# Mutating an antibody against a Bacteroidia HPt domain-containing protein

The target is an HPt domain-containing protein from Bacteroidia, and the sequence used may be just one of its domains. The binding site consists of helical surfaces and a short acidic loop. The binder is an antibody Fv, numbered sequentially along each chain.

Target: MLAEIKKQFYNDTLRELEGINGKLSAEELPVNEHAVIAEKIFTISHQISGTGPMLGFNSSSVLSRKLEKTFYHIRSGEREITPQLLWQTKRAIEAIIKAISEENSQKEF

Starting antibody: VH: EVQLVESGGGVVQPGRSLRLSCAASEFTFSSYYMHWVRQAPGKGLEWVALIWSDGSRKYYADSVKGRFTISRDNSKNTLYLQMNSLRAEDTAVYYCARSNIRAGRTSPGMDVWGQGTTVTVSS VL: EIVMTQSPAFMSATPGDKVNISCKASQDIFIYANWYQQKPGEAAIFIIQESSTLAPGISPRFSGSGYGTDFTLTINNIESEDAAYYFCLQDFSPPLTFGGGTKVEIK

Folding the sequences together gives this model.
Amino acid sequence: MLAEIKKQFYNDTLRELEGINGKLSAEELPVNEHAVIAEKIFTISHQISGTGPMLGFNSSSVLSRKLEKTFYHIRSGEREITPQLLWQTKRAIEAIIKAISEENSQKEF
Amino acid sequence: EVQLVESGGGVVQPGRSLRLSCAASEFTFSSYYMHWVRQAPGKGLEWVALIWSDGSRKYYADSVKGRFTISRDNSKNTLYLQMNSLRAEDTAVYYCARSNIRAGRTSPGMDVWGQGTTVTVSS
Amino acid sequence: EIVMTQSPAFMSATPGDKVNISCKASQDIFIYANWYQQKPGEAAIFIIQESSTLAPGISPRFSGSGYGTDFTLTINNIESEDAAYYFCLQDFSPPLTFGGGTKVEIK
């Protein structure tokens, strides 16, 4: 039961993160897509930071909380999506993917 | 084998402009992010600018922002640095370098460097 | 701008020594510290990617470690050919920034 929940969470989370990373790598990210991508980033970050610790995804959850805080302010309109933010976001997502993959392969006790 | 060759350095007066070129060969230039890095005489390395493989995004050090423009022409396998309003502190050897690109990832590890071209800004 | 503080600025080593060079970031950069070697009058050589990944063709005597703000380059069984300047570079956030460098001499 818990192992199946962890496996499903991992697979769904990884798929979403990789999809977002692909969008951020596109030659252009039109302004009309900024709100959509920001909502997706906030949502997945929030899910990882909230649910991840109870499933053993501790490092990826800490990383995701930082991303969640940033995109809370993007959603609210307090910050703009800049080229620098896009770079930082890609690096953060790549780090989260690495961390969650390593944590997923760890033995539970 | 993989080569980057800088050119366009020289001695110029403060306030003048200079354009550096970097000719790339023996790799698929359009697949790589490209950088400029400089080193003042007797000093360490200073990153100057970066351009994405398709030219869609550009990033600059604060010390050069507004004065320098990085660009590329993928049809000519050439990277450029337009340097305007030059100052004495811009005196350095300028290197071009390519990033180590991995599928869909930002990877600015600079795995190939040119030999450098020297810019001297003095009265 | 993220400041990379490198220490020591200078060290002398004997062949066979293990050498550690420290690089500290002014903010959390996750794993995104890289290391370069530069001999006088030459372009730099890429040696460590993303904290700990050895670049292709680089001797396994070189290793890297660290996460967050504290990063270390380790040179095991140091050889005379390792005499050079060593620089860390962060690429978590533009502008990219180098550390101030460490000069390593071999006796």

All structures and binding changes here are computed predictions, with nothing measured in the lab.

At the outset, heavy-chain CDR-H2 meets the target's loop at E27, both chains surround target W87, and the light chain covers target R91 and A95. Each step mutates the current lead, initially this starting antibody, and is compared with it.

## Step 1: heavy-chain R105->K

R105, in CDR-H3, only grazes target E94. With lysine, predicted binding is unchanged, and the lead stays. K105 is just as peripheral, so exchanging one positive side chain for another probably matters little.

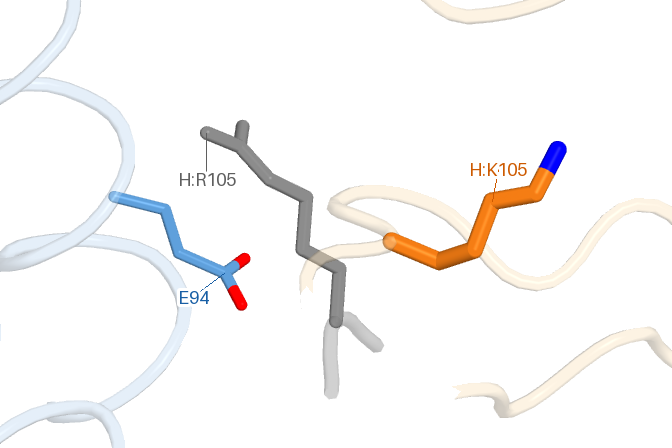
Heavy-chain R105->K near target E94, with the old side chain gray, the new one orange and target residues blue. These views use one predicted model apiece and draw its polar contacts as dashes; the description keeps to bonds found in a majority of the models.

## Step 2: heavy-chain D54->K

D54, in CDR-H2, lies against target E27, putting two negative charges close together. Lysine is predicted to be beneficial, and this variant becomes the lead.

K54 still rests against E27 and hydrogen-bonds to it through its backbone, while neighboring S56 gains bonds to the same glutamate. No salt bridge appears, so the likely benefit is relief of repulsion, letting the loops fit together better.

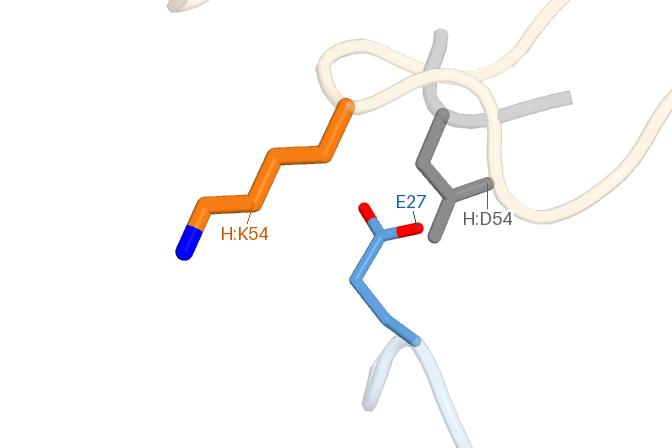
Heavy-chain D54->K beside target E27.

## Step 3: light-chain E50->P + D91->L

E50 (CDR-L2) and D91 (CDR-L3) both form salt bridges with target R91, and D91's backbone also hydrogen-bonds to target W87 and R91. The pair brings a large predicted loss and is discarded.

The model finds no reliable binding pose. Stripping both acidic partners from the arginine is a plausible cause, though proline could also distort CDR-L2.

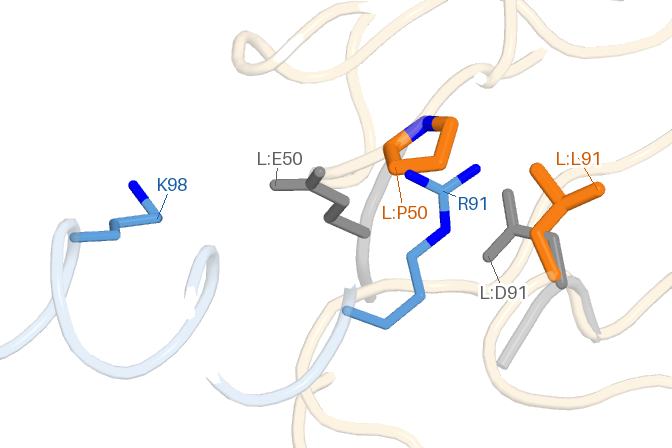
Light-chain E50->P + D91->L with target R91 and K98.

## Step 4: light-chain D91->E + S93->Y

D91 pairs with target R91, while nearby S93 hydrogen-bonds to target Q84 and Q88. Predicted affinity is lower, so neither mutation is kept.

E91 preserves the salt bridge but loses the backbone bond to W87. Y93 trades serine's hydrogen bonds for packing against Q84, W87 and Q88, and CDR-H2 loses some contacts too. The extra bulk may shift the antibody, but either mutation could be responsible.

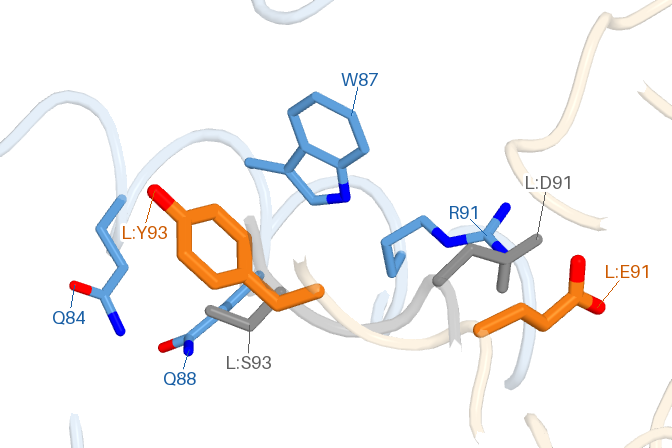
Light-chain D91->E + S93->Y with target Q84, W87, Q88 and R91.

## Step 5: heavy-chain T106->Y

T106, in CDR-H3, makes only glancing contact with target R91 and E94. The mutation is predicted to be neutral and is not adopted. Y106 merely brushes R91, so its ring apparently finds little to hold.

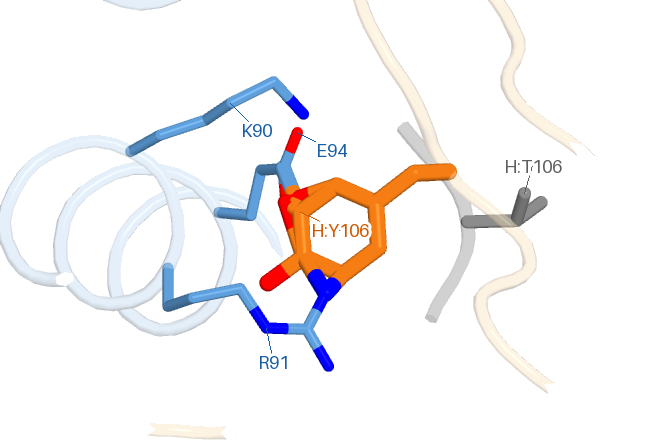
Heavy-chain T106->Y near target K90, R91 and E94.

## Step 6: heavy-chain S56->K + light-chain P94->V

S56 hydrogen-bonds to target E27. P94, in CDR-L3, rests on target W87 and bonds through its backbone to Q84. Predicted binding is improved, and both mutations enter the lead.

K56 keeps a backbone bond to E27 and reaches target E28, while V94 packs against both Q84 and W87. Broader contact may explain the gain, although the two contributions cannot be separated. Light-chain E50 loses its salt bridge to target R91, suggesting that this bridge is dispensable.

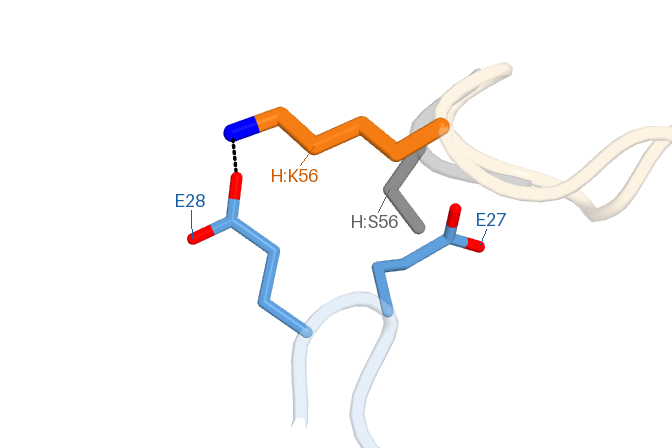
Heavy-chain S56->K beside target E27 and E28.

## Step 7: light-chain Y32->I

Y32, in CDR-L1, lies across target R91 and A95 and hydrogen-bonds to their backbones. Isoleucine leaves predicted affinity about the same, and the lead keeps tyrosine.

I32 retains the packing without those bonds. Nonpolar contact may be what matters here, though compensation is possible: light-chain E50 regains its salt bridge and T53 bonds to target K98.

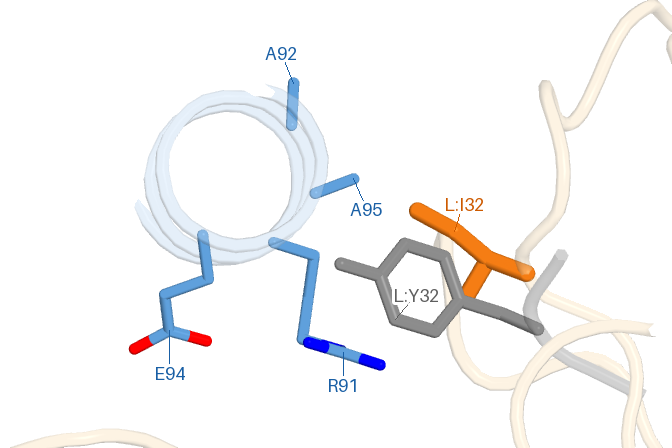
Light-chain Y32->I with target R91, A92, E94 and A95.

## Step 8: light-chain Y32->R

The same tyrosine, covering target R91 and A95, now becomes arginine. By the model, this variant is far less likely to bind, and it is dropped. No trustworthy pose emerges, perhaps because a positive charge fits poorly between a target arginine and a nonpolar alanine.

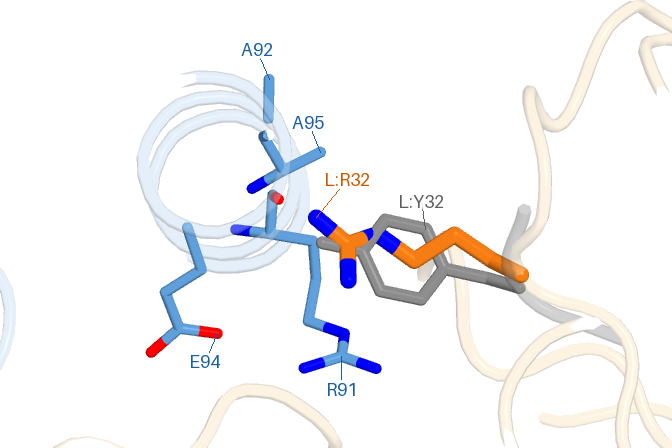
Light-chain Y32->R, overlaid on the earlier design's pose, with target R91, A92, E94 and A95.

## Step 9: light-chain Y32->A + T53->S

Y32 again gives up its place over target R91 and A95, while T53, in CDR-L2, has no consistent target contact. The combination is predicted to be deleterious, so the lead stands.

A32 hardly reaches R91. S53 bonds to target K98 and other CDR-L1 residues add packing, without making up the difference. Alanine is probably too small, though the serine's effect is not isolated.

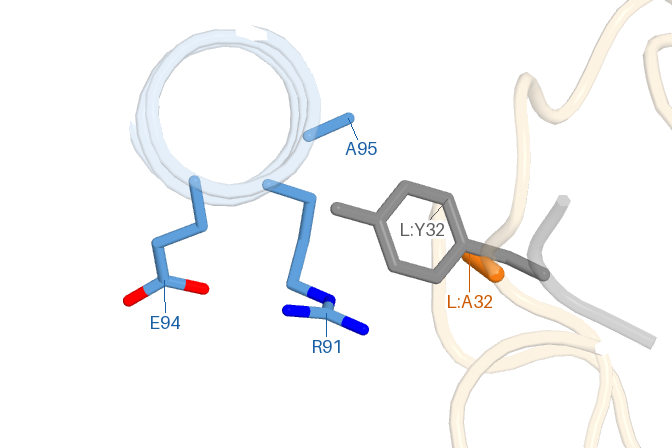
Light-chain Y32->A with target R91, E94 and A95.

## Step 10: heavy-chain K56->F + G104->H

K56 lies along target E27 and E28, and G104, in CDR-H3, skims target N21 and E94. The model predicts neither gain nor loss, and the pair is set aside.

F56 reproduces lysine's contacts, including the backbone bond, while H104 remains marginal. Position 56 may therefore depend more on reach than on charge.

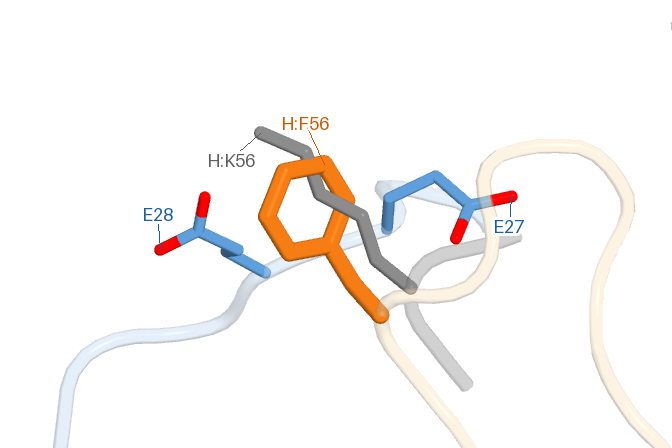
Heavy-chain K56->F beside target E27 and E28.

## Step 11: heavy-chain G104->S + light-chain D91->T

G104 sits at the fringe near target N21 and E94, whereas D91 holds a salt bridge to target R91. Predicted binding is reduced, and the lead is retained.

S104 stays at the fringe. T91 keeps the backbone bond to target W87 but loses both links to the arginine, making the missing acid the likelier cause.

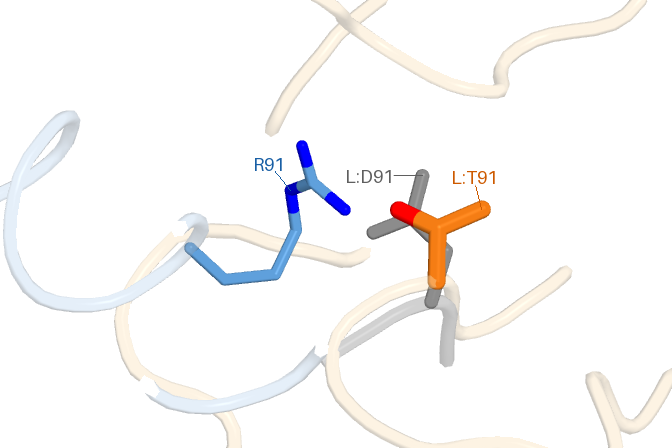
Light-chain D91->T beside target R91.

## Step 12: heavy-chain T106->Y + light-chain I31->L

In the current lead, T106 touches target W87 and bonds through its backbone to E94. I31, in CDR-L1, contacts target K98. Together the mutations give a predicted gain and are carried forward.

Y106 packs against E94, and L31 spans A95 and K98. Light-chain F30 and framework Y67 add contacts with target A92 and L63, respectively, suggesting a snugger nonpolar fit. The neutral prediction for T106->Y in step 5 points toward leucine, but that was a different lead, so the credit remains uncertain.

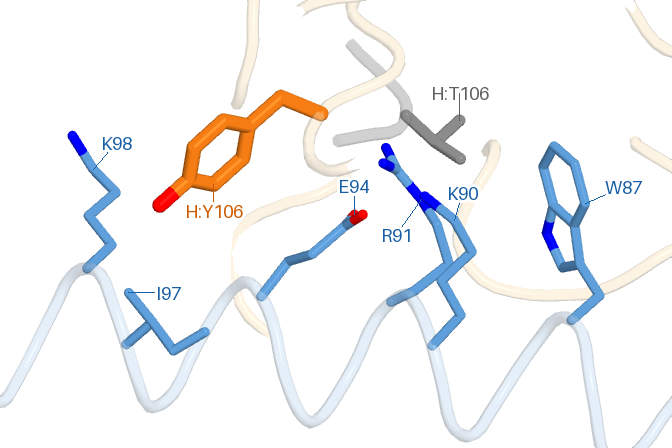
Heavy-chain T106->Y with target W87, K90, R91, E94, I97 and K98.

## Step 13: heavy-chain R105->S + light-chain V94->P

R105 now touches target E18, and V94 packs against target Q84 and W87. Predicted binding is unchanged, so both original residues stay in the lead.

S105 makes no lasting contact, while the restored proline rests on W87 and bonds through its backbone to Q84. Unless opposing effects cancel, neither the arginine nor the valine is essential.

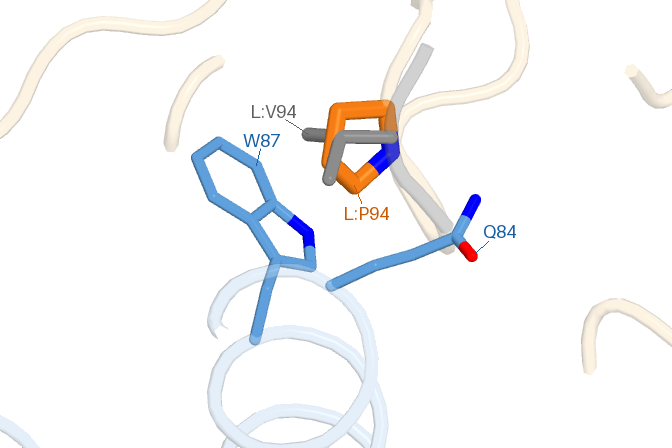
Light-chain V94->P with target Q84 and W87.

## Step 14: heavy-chain W52->F

W52, in CDR-H2, contacts target S25, E27, W87 and K90. Predicted affinity is higher with phenylalanine, which joins the lead.

F52 keeps only the packing against S25 and W87. The smaller ring may fit more comfortably between loop and helix, but the contacts alone do not explain the gain.

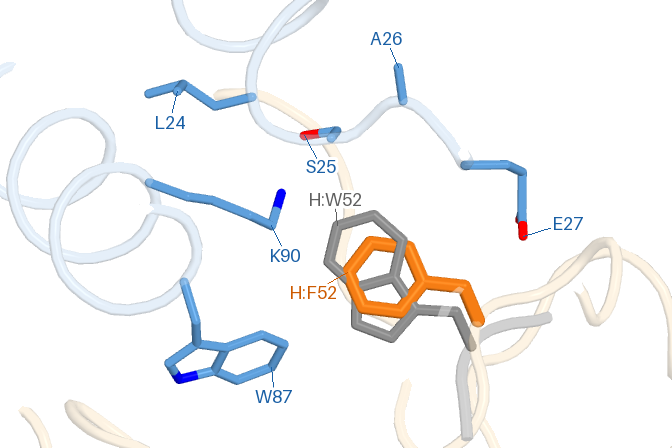
Heavy-chain W52->F with target L24, S25, A26, E27, W87 and K90.

## Step 15: heavy-chain R57->N

R57, in CDR-H2, hydrogen-bonds to the backbones of target L24 and A26 and also engages E27. Asparagine causes a large predicted loss and is rejected.

N57 keeps the E27 contacts but loses the bonds to L24 and A26, and heavy-chain F52 loses contact with target S25. Arginine's long reach and ability to donate several hydrogen bonds probably secure this part of the target.

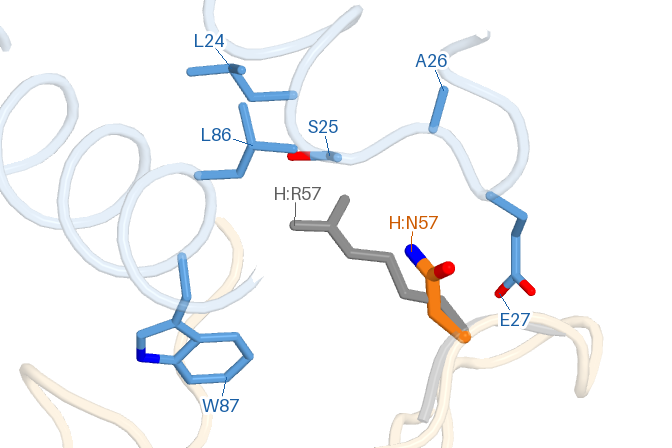
Heavy-chain R57->N with target L24, S25, A26, E27, L86 and W87.

## The resulting antibody

The best design is the lead from step 14, carrying heavy-chain W52->F + D54->K + S56->K + T106->Y and light-chain I31->L + P94->V. Its interface is confidently modelled, and its predicted binding is greatly improved over the start.

Final antibody: VH: EVQLVESGGGVVQPGRSLRLSCAASEFTFSSYYMHWVRQAPGKGLEWVALIFSKGKRKYYADSVKGRFTISRDNSKNTLYLQMNSLRAEDTAVYYCARSNIRAGRYSPGMDVWGQGTTVTVSS VL: EIVMTQSPAFMSATPGDKVNISCKASQDIFLYANWYQQKPGEAAIFIIQESSTLAPGISPRFSGSGYGTDFTLTINNIESEDAAYYFCLQDFSVPLTFGGGTKVEIK

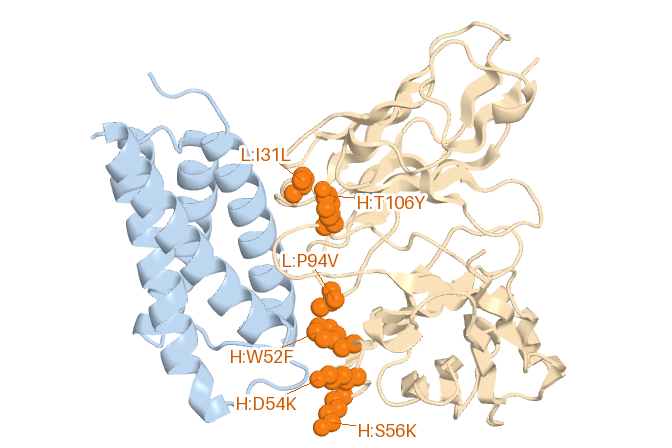
The final complex, with the target pale blue, the antibody pale orange and side chains that differ from the start as orange spheres.

## What this target wants

At the target's acidic loop, the predictions favor CDR-H2 backbone bonds to E27, with lysine rather than aspartate at heavy-chain 54 and arginine at heavy-chain 57 to reach the backbone of L24 and A26. Heavy-chain 56 appears to accept lysine or phenylalanine.

Around target W87, they favor aromatic and nonpolar packing from heavy-chain Y33, L50, F52 and Y59, plus valine or proline at light-chain 94. Target R91 appears best served by light-chain D91, with a small polar S93 nearby for target Q88, although both positions were only changed in pairs.

The surface around target A95 favors substantial uncharged side chains: light-chain F30, L31, and tyrosine or isoleucine at 32. The CDR-H3 positions tested seem comparatively tolerant.

The predictions argue against crowding target E27 with negative charge, shortening heavy-chain R57, leaving target R91 without an acidic partner, and placing arginine, or probably a very small residue, at light-chain 32.